Stepwise editing of a minibinder against a Campylobacter DUF1425 lipoprotein

Target, a putative periplasmic lipoprotein (DUF1425 domain) from Campylobacter: MKKLAMFLICAMLFGCAGNSDIVLGDNGYNSNLVSLEAIDRDIVQGINHRFNDLGLLEFQVILKSNSEMDVAYKVIWLDESGFELRNSIDESYKVLRLNANRQISINKLAQDKRAKSFKIYLTTKGL

Starting binder, 76 residues: SIEEMIDKTEDEIFEKALLIYQQYKLRYEVAAKAAAEANDNDPNVEVYFDNLEDILQLKKEIKELLEIYEILLALQ

Predicted structure:
């Protein structure tokens, strides 16, 4: 019985995508969610977040720069009490290229239901 | 017991497979919304997905769990 369920799960890994909308619409910089170092605040266009059908936190950070530049970012997931949840994948900065006058979004999904909030660090220092 | 270890391993595999599904679902939904927005008002909308590494790590973990699962089945 469970062997068949596992085969079905593997088949579902190639399967269906839903048509649910991700809520966009926060037009402001929120210092509780975003930390900026050596980056113009106006580059951050908005931040959206929600909990999905499984209770996992999703967020989106919308960026736009007037000039071509590289940005380093790091994501920290926080539990209900505000303590950092360790995640080996998200422990280091990653680099993203911003093209001039093109909007781009960073999209992340928490892999742990204990994640109730997040913080994203953006910097150009050391690039 | 071996039976309890089998059940736990199956549950872990299932939960990680659901996480992979959720990662693909996010990717699809965000890409579809960006394409719709590019059509209407701004053709210069890009989407960056920082989830390929997450998916690859989950697949690696499932592979390791399947190896453990085969051993447990042989022992029961």
């Amino acid at each position: 019985m469970k062997k068949l369920a596992m085969f079905l799960i593997c088949a579902m890994l190639f399967g269906c995508a839903g048509n649910s909308d991700i809520v966009l619409g926060d037009n402001g910089y929120n210092s509780n969610l975003v930390s900026l170092e050596a980056i113009d605040r106006d580059i951050v266009q908005g931040i959206n977040h929600r909990f999905n059908d499984l209770g996992l936190l999703e967020f989106q950070v919308i960026l736009k720069s007037n000039s071509e530049m590289d940005v380093a970012y790091k994501v920290i997931w926080l539990d209900e009490s505000g303590f950092e949840l360790r995640n080996s994948i998200d422990e280091s900065y990653k680099v993203l290229r911003l093209n001039a006058n093109r909007q781009i979004s960073i999209n992340k999904l928490a892999q742990d239901k204990r994640a109730k909030s997040f913080k994203i660090y953006l910097t150009t220092k050391g690039l | 017991s071996i039976e309890e270890m089998i059940d736990k391993t199956e549950d872990e595999i299932f939960e990680k497979a659901l996480l992979i599904y959720q990662q693909y679902k996010l990717r699809y939904e965000v890409a579809a919304k960006a394409a719709a927005e590019a059509n209407d008002n701004d053709p210069n909308v890009e989407v960056y997905f920082d989830n390929l590494e997450d998916i690859l790590q989950l697949k690696k973990e499932i592979k390791e769990l399947l190896e453990i699962y085969e051993i447990l089945l042989a022992l029961q």

The starting binder paired a short strand, carrying Glu46 and Tyr48, with the target strand spanning Gln103 to Asn107. Its first helix lay against target Leu54, Leu109 and Gln111, while the following loop and second helix faced target Ile89, Lys94 and Lys108. All structures and binding outcomes described here were computed, and none was measured. Each step edited the incumbent, the best binder up to that point.

The first step was Q22I, in the first helix, and predicted binding was greatly impaired. Binder Gln22 had hydrogen-bonded to target Asn52 and rested against target Leu54. The variant could not be placed reliably on the target, perhaps because the branched isoleucine fitted poorly in this space.

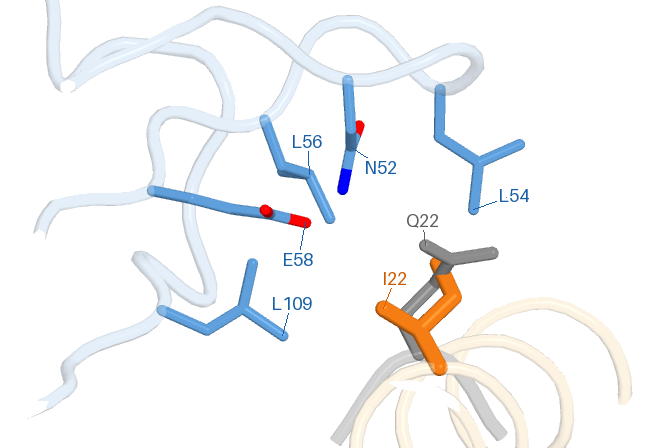
Q22I near target Asn52, Leu54 and Leu56, with the old side chain gray, the new one orange and target residues blue. These views use one predicted model apiece and draw its polar contacts as dashes; the text goes by what most predictions agree on, which may be fewer bonds.

Swapping in L58Y, in the second helix, left an equally good predicted binder. Tyrosine lay against target Gln111 as leucine had, so the ring and hydroxyl found no new partner. The edit was not kept.

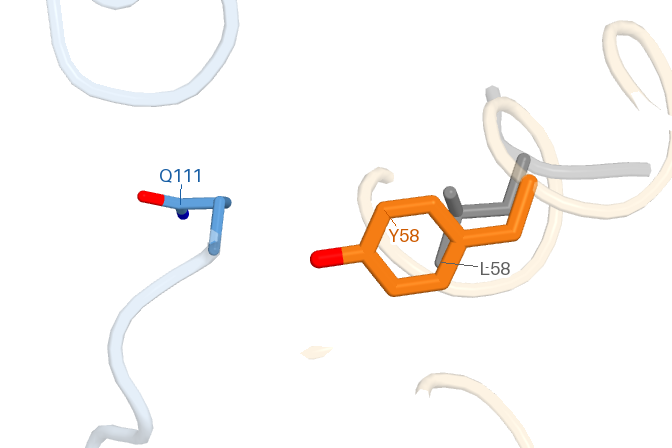
L58Y beside target Gln111.

Taken alone, I13A in the first helix was predicted to bind far less tightly than the incumbent. Binder Ile13 had made no persistent target contact, yet the variant had no dependable bound arrangement. The contacts did not explain this, although isoleucine may have supported the binder's own fold.

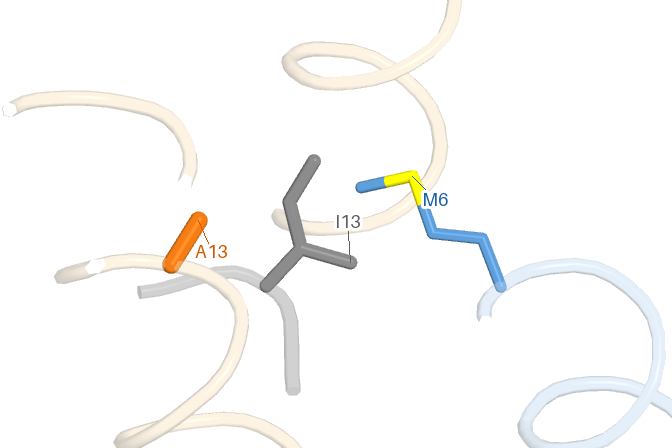
I13A, shown as an overlay near target Met6.

The outcome of Q22A was a predicted gain in binding. Alanine gave up the hydrogen bond to target Asn52 and only grazed that residue and target Leu54, Leu56 and Leu109. Nearby, binder Gln23 gained a hydrogen bond to target Gln111, and binder Leu26 reached target Glu58. Together with the isoleucine result, this suggested that a small side chain let the helix settle more comfortably. The variant became the incumbent.

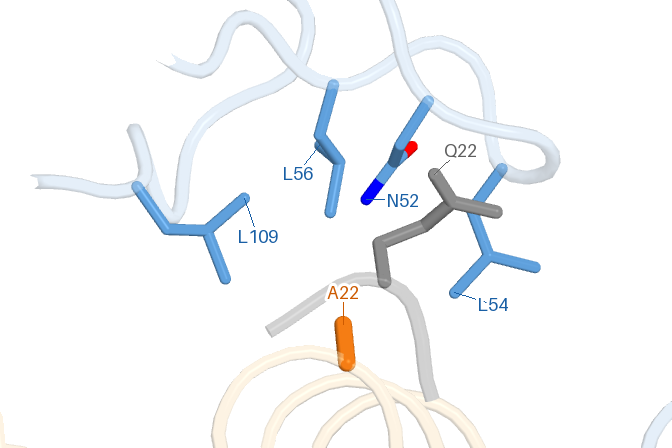
Q22A among target Asn52, Leu54, Leu56 and Leu109.

The next edit was L19Q, in the first helix, and predicted binding declined. Glutamine kept leucine's contact with target Gln111 and added a hydrogen bond to its backbone. However, binder Gln23 lost its own bond to that residue, and binder Leu26 lost contact with target Lys108 and Leu109. The new polar interaction apparently did not repay these losses, and Leu19 stayed.

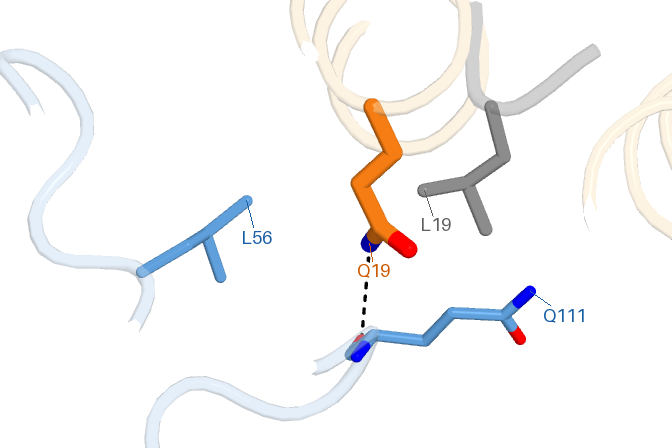
L19Q beside target Leu56 and Gln111.

With Y48H, in the binder's strand, modelled binding was essentially unchanged. Histidine reproduced tyrosine's hydrogen bond to target Tyr73 and its packing against target Tyr73, Leu96, Ile104 and Ile106, and the strands stayed paired. Either polar aromatic ring seemed to suit this pocket, and the incumbent kept tyrosine.

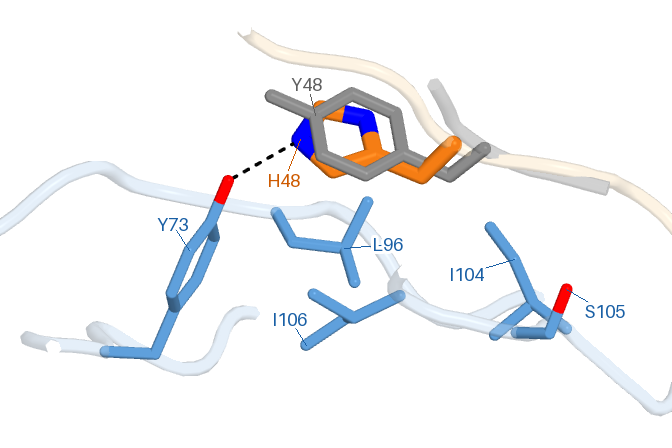
Y48H among target Tyr73, Leu96, Ile104 and Ile106.

Introducing D11E in the first helix gave a binder predicted to be about as good. Aspartate had formed a salt bridge with target Lys3, whereas glutamate had no lasting partner. That bridge therefore appeared to contribute little, and the edit was set aside.

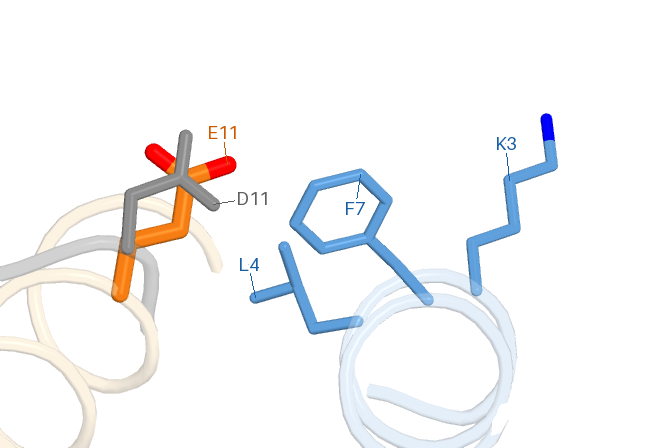
D11E near target Lys3, Leu4 and Phe7.

On its own, L19E was expected to bind much less tightly than the incumbent. Leucine had lain against target Gln111, but the glutamate variant yielded no trustworthy complex. As glutamine had also lowered predicted binding, the position probably preferred a nonpolar side chain, with a charge being especially costly to shield from water.

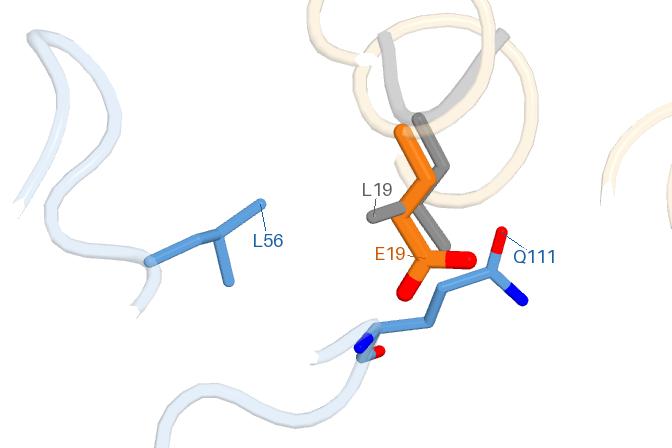
L19E, shown as an overlay near target Leu56 and Gln111.

The paired edits D50T and D54N, in the loop and second helix, brought a large predicted loss of binding. Both binder aspartates had formed salt bridges with target Lys108, and Asp50 had also hydrogen-bonded to target Tyr73. No reliable placement emerged for the variant. Removing both charges plausibly outweighed any relief of repulsion between binder Asp54 and target Asp90, but the two edits could not be judged separately.

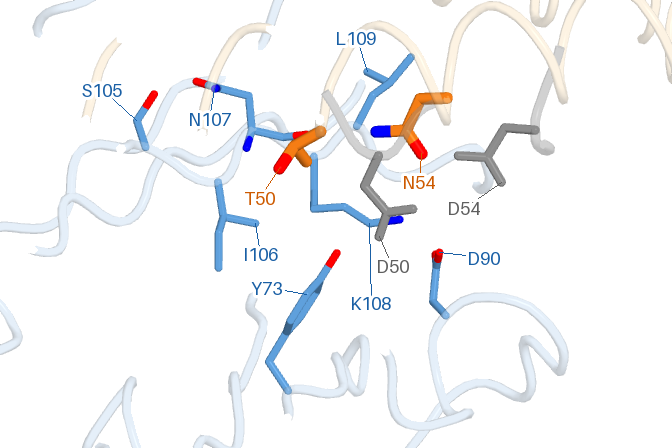
D50T and D54N, shown as an overlay near target Tyr73, Asp90 and Lys108.

The following step introduced F14I in the first helix, and predicted binding improved. Phenylalanine had touched target Leu4, whereas isoleucine met Ala5 and Ile9 of the target's N-terminal helix. The smaller aliphatic side chain may have nested better against that hydrophobic surface. Elsewhere, binder Asp50 gained a salt bridge to target Lys94, and backbone hydrogen bonds formed with target Asn107, although binder Leu19 and Leu26 lost some packing. This variant, carrying F14I and Q22A, became the incumbent.

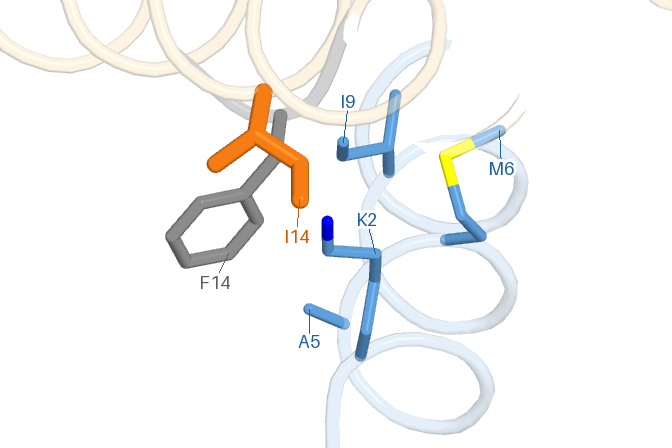
F14I, shown as an overlay near target Lys2, Ala5, Met6 and Ile9.

Modelled binding of the E29Y variant, edited in the first helix, was severely impaired. Glutamate had formed a salt bridge with target Arg50, despite lying close to the like-charged target Glu58. Tyrosine instead leaned on target Ile22, and the binder shifted on the target. Added bulk, the lost charge or both may have been responsible.

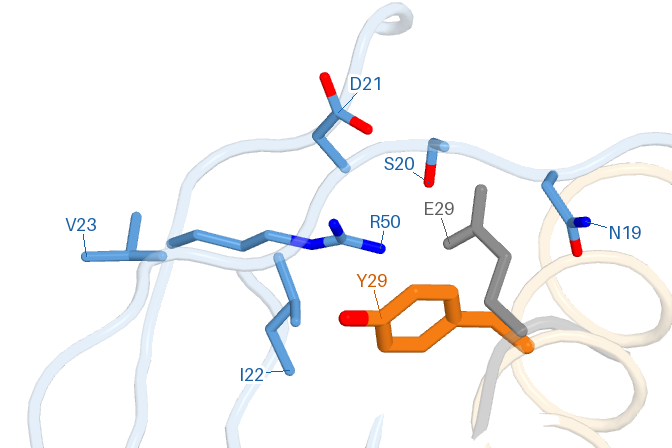
E29Y near target Asp21, Ile22 and Arg50.

Swapping in Q23N, also in the first helix, left a weaker predicted binder. Asparagine retained glutamine's contact with target Leu109 and added a hydrogen bond to target Gln111, and other contacts appeared elsewhere. These gains did not account for the decline, and the incumbent stood.

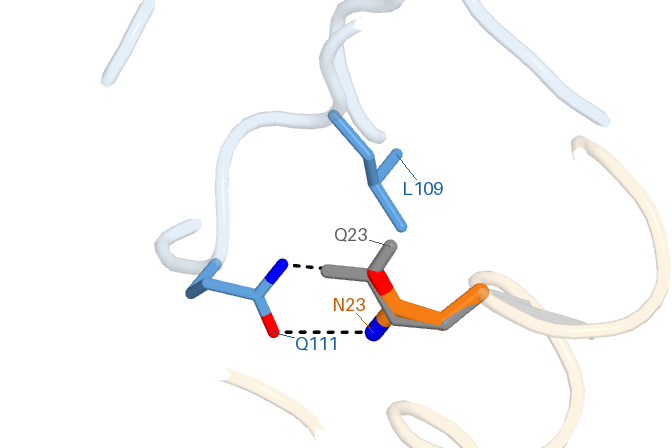
Q23N beside target Leu109 and Gln111.

By itself, E53L in the second helix was predicted to bind far more weakly than the incumbent. Glutamate had rested on target Ile89 while forming a salt bridge with target Lys94. The variant had no credible bound arrangement, suggesting that a purely hydrophobic side chain was ill suited beside the lysine.

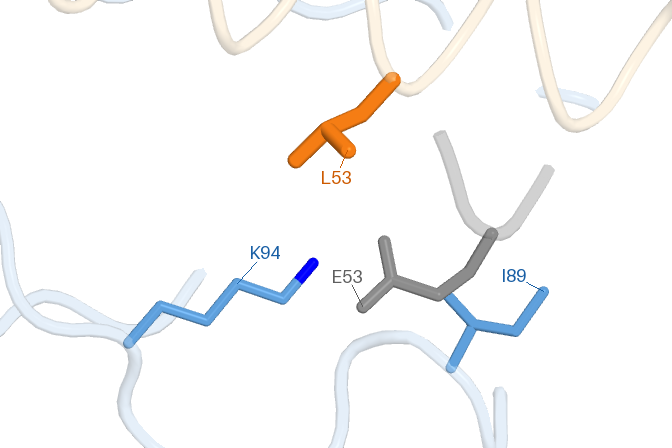
E53L, shown as an overlay near target Ile89 and Lys94.

The outcome of K33W in the first helix together with E53Q was no real change in predicted binding. Binder Lys33 had touched target Leu24, whereas tryptophan spread across target Ile22, Ile62, Gln103 and Ser105. Binder Gln53 lacked the salt bridge to target Lys94 and only brushed target Ile89, and strand pairing at target Ser105 was lost. Gains and losses may have cancelled, or glutamine may simply have been tolerated. Neither edit was kept.

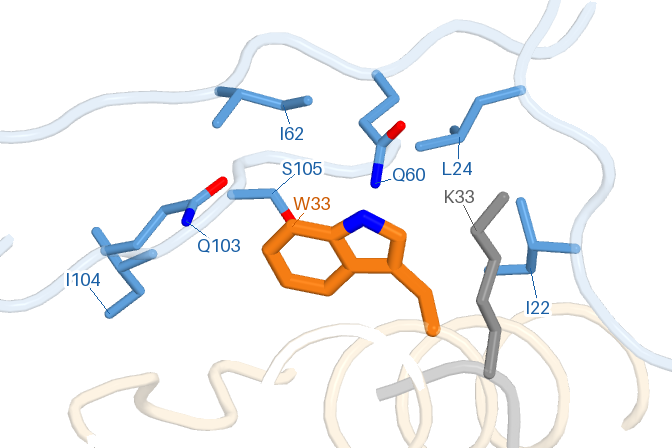
K33W near target Ile22, Ile62, Gln103 and Ser105.

The binder next received E53R, and predicted binding fell sharply. Arginine lay against target Lys94, putting a positive charge where glutamate had made a salt bridge. The binder shifted, and its Asp50 also lost a bridge to that lysine. Across the variants at position 53, an acid seemed preferred, a neutral amide possibly acceptable, and leucine or arginine unsuitable.

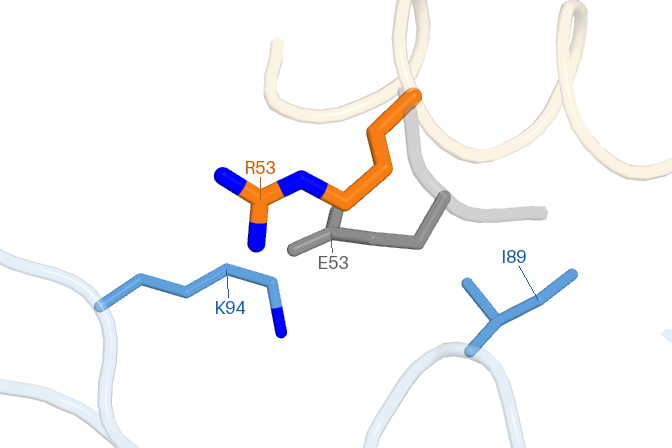
E53R beside target Ile89 and Lys94.

With Q23N and L26F combined in the first helix, predicted binding was improved. Binder Asn23 exchanged glutamine's contact with target Leu109 for a hydrogen bond to target Gln111. Leucine at position 26 had touched only target Glu58, whereas phenylalanine also covered target Asn107, Lys108 and Leu109. Since Q23N alone had been unfavorable on the same incumbent, the gain probably came from the larger ring filling this surface, alone or in cooperation with asparagine. Both edits entered the incumbent.

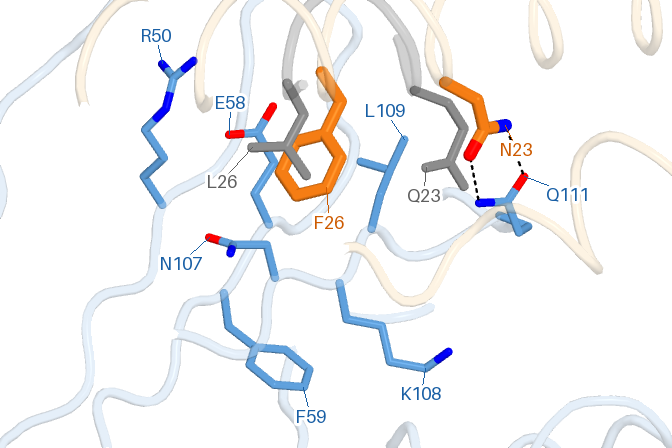
Q23N and L26F near target Glu58, Asn107, Lys108, Leu109 and Gln111.

Substituting E29D left a binder of about equal predicted strength. In this incumbent, binder Glu29 lay near target Glu58 and no longer bridged to target Arg50. The shorter aspartate avoided the like charge but made no stable contact, and binder Lys25 lost its salt bridge to target Asp53. Either acid appeared acceptable, and glutamate remained.

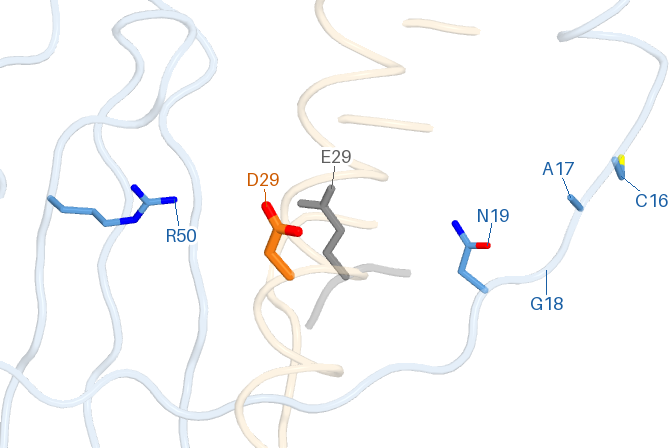
E29D near target Asn19 and Arg50.

Taken together, L19N and E29M were predicted to bind far less tightly than the incumbent. Binder Asn19 only skimmed target Leu56 and Gln111, where leucine had packed against the latter. Binder Met29 removed the charge near target Glu58 but found no regular partner. The decline matched earlier results for polar residues at 19 and a nonacidic residue at 29, but could not be assigned to either edit.

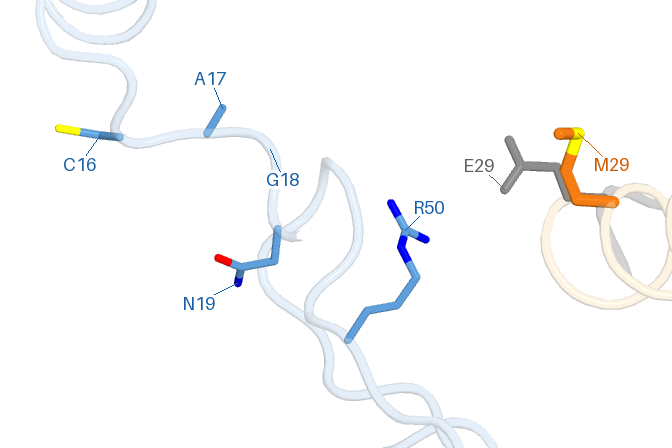
E29M near target Cys16, Asn19 and Arg50.

The outcome of D11G with Y21E, both in the first helix, was little change in predicted binding. Binder Asp11 had bridged to target Lys2, and binder Tyr21 had rested on target Leu54. Neither replacement held a target contact, and the binder shifted. The lost contacts appeared dispensable, though the edits were not separated, and neither was adopted.

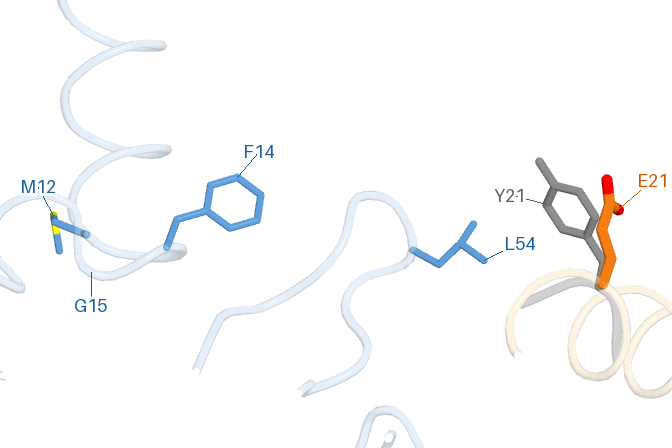
Y21E near target Met12, Phe14 and Leu54.

The best design overall carried F14I, Q22A, Q23N and L26F. Its predicted binding was far better than that of the starting binder, and its interface was modelled with confidence.

Final binder: SIEEMIDKTEDEIIEKALLIYANYKFRYEVAAKAAAEANDNDPNVEVYFDNLEDILQLKKEIKELLEIYEILLALQ

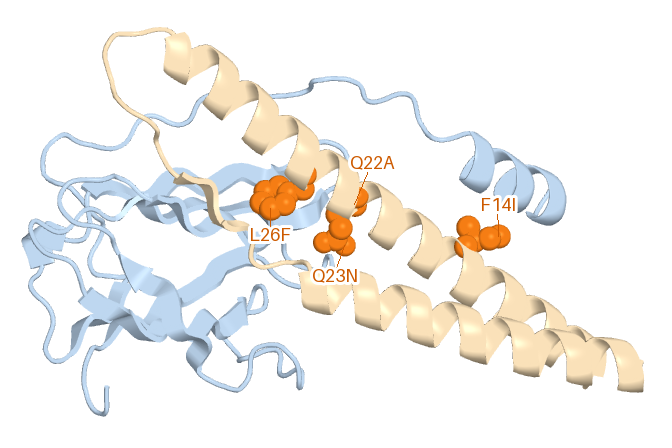
The final complex, with the target pale blue, the binder pale orange and side chains differing from the start as orange spheres.

The predictions favored a binder that paired its strand with target Gln103 to Asn107 and placed a polar aromatic ring, tyrosine or histidine, at position 48 beside target Tyr73. They favored acids at binder positions 50, 53 and 54, near target Lys94 and Lys108. Along the binder's first helix, they favored isoleucine at 14 against the target's N-terminal helix, leucine at 19 beside target Gln111, a small residue at 22, and phenylalanine at 26 over target Asn107 to Leu109, accompanied by asparagine at 23. Isoleucine at 13 and an acid at 29 were also worth retaining, while positions 11 and 58 tolerated the changes tried. The predictions argued against alanine at 13, polar or charged residues at 19, isoleucine at 22, asparagine at 23 without Phe26, tyrosine at 29, leucine or arginine at 53, and neutralizing positions 50 and 54 together.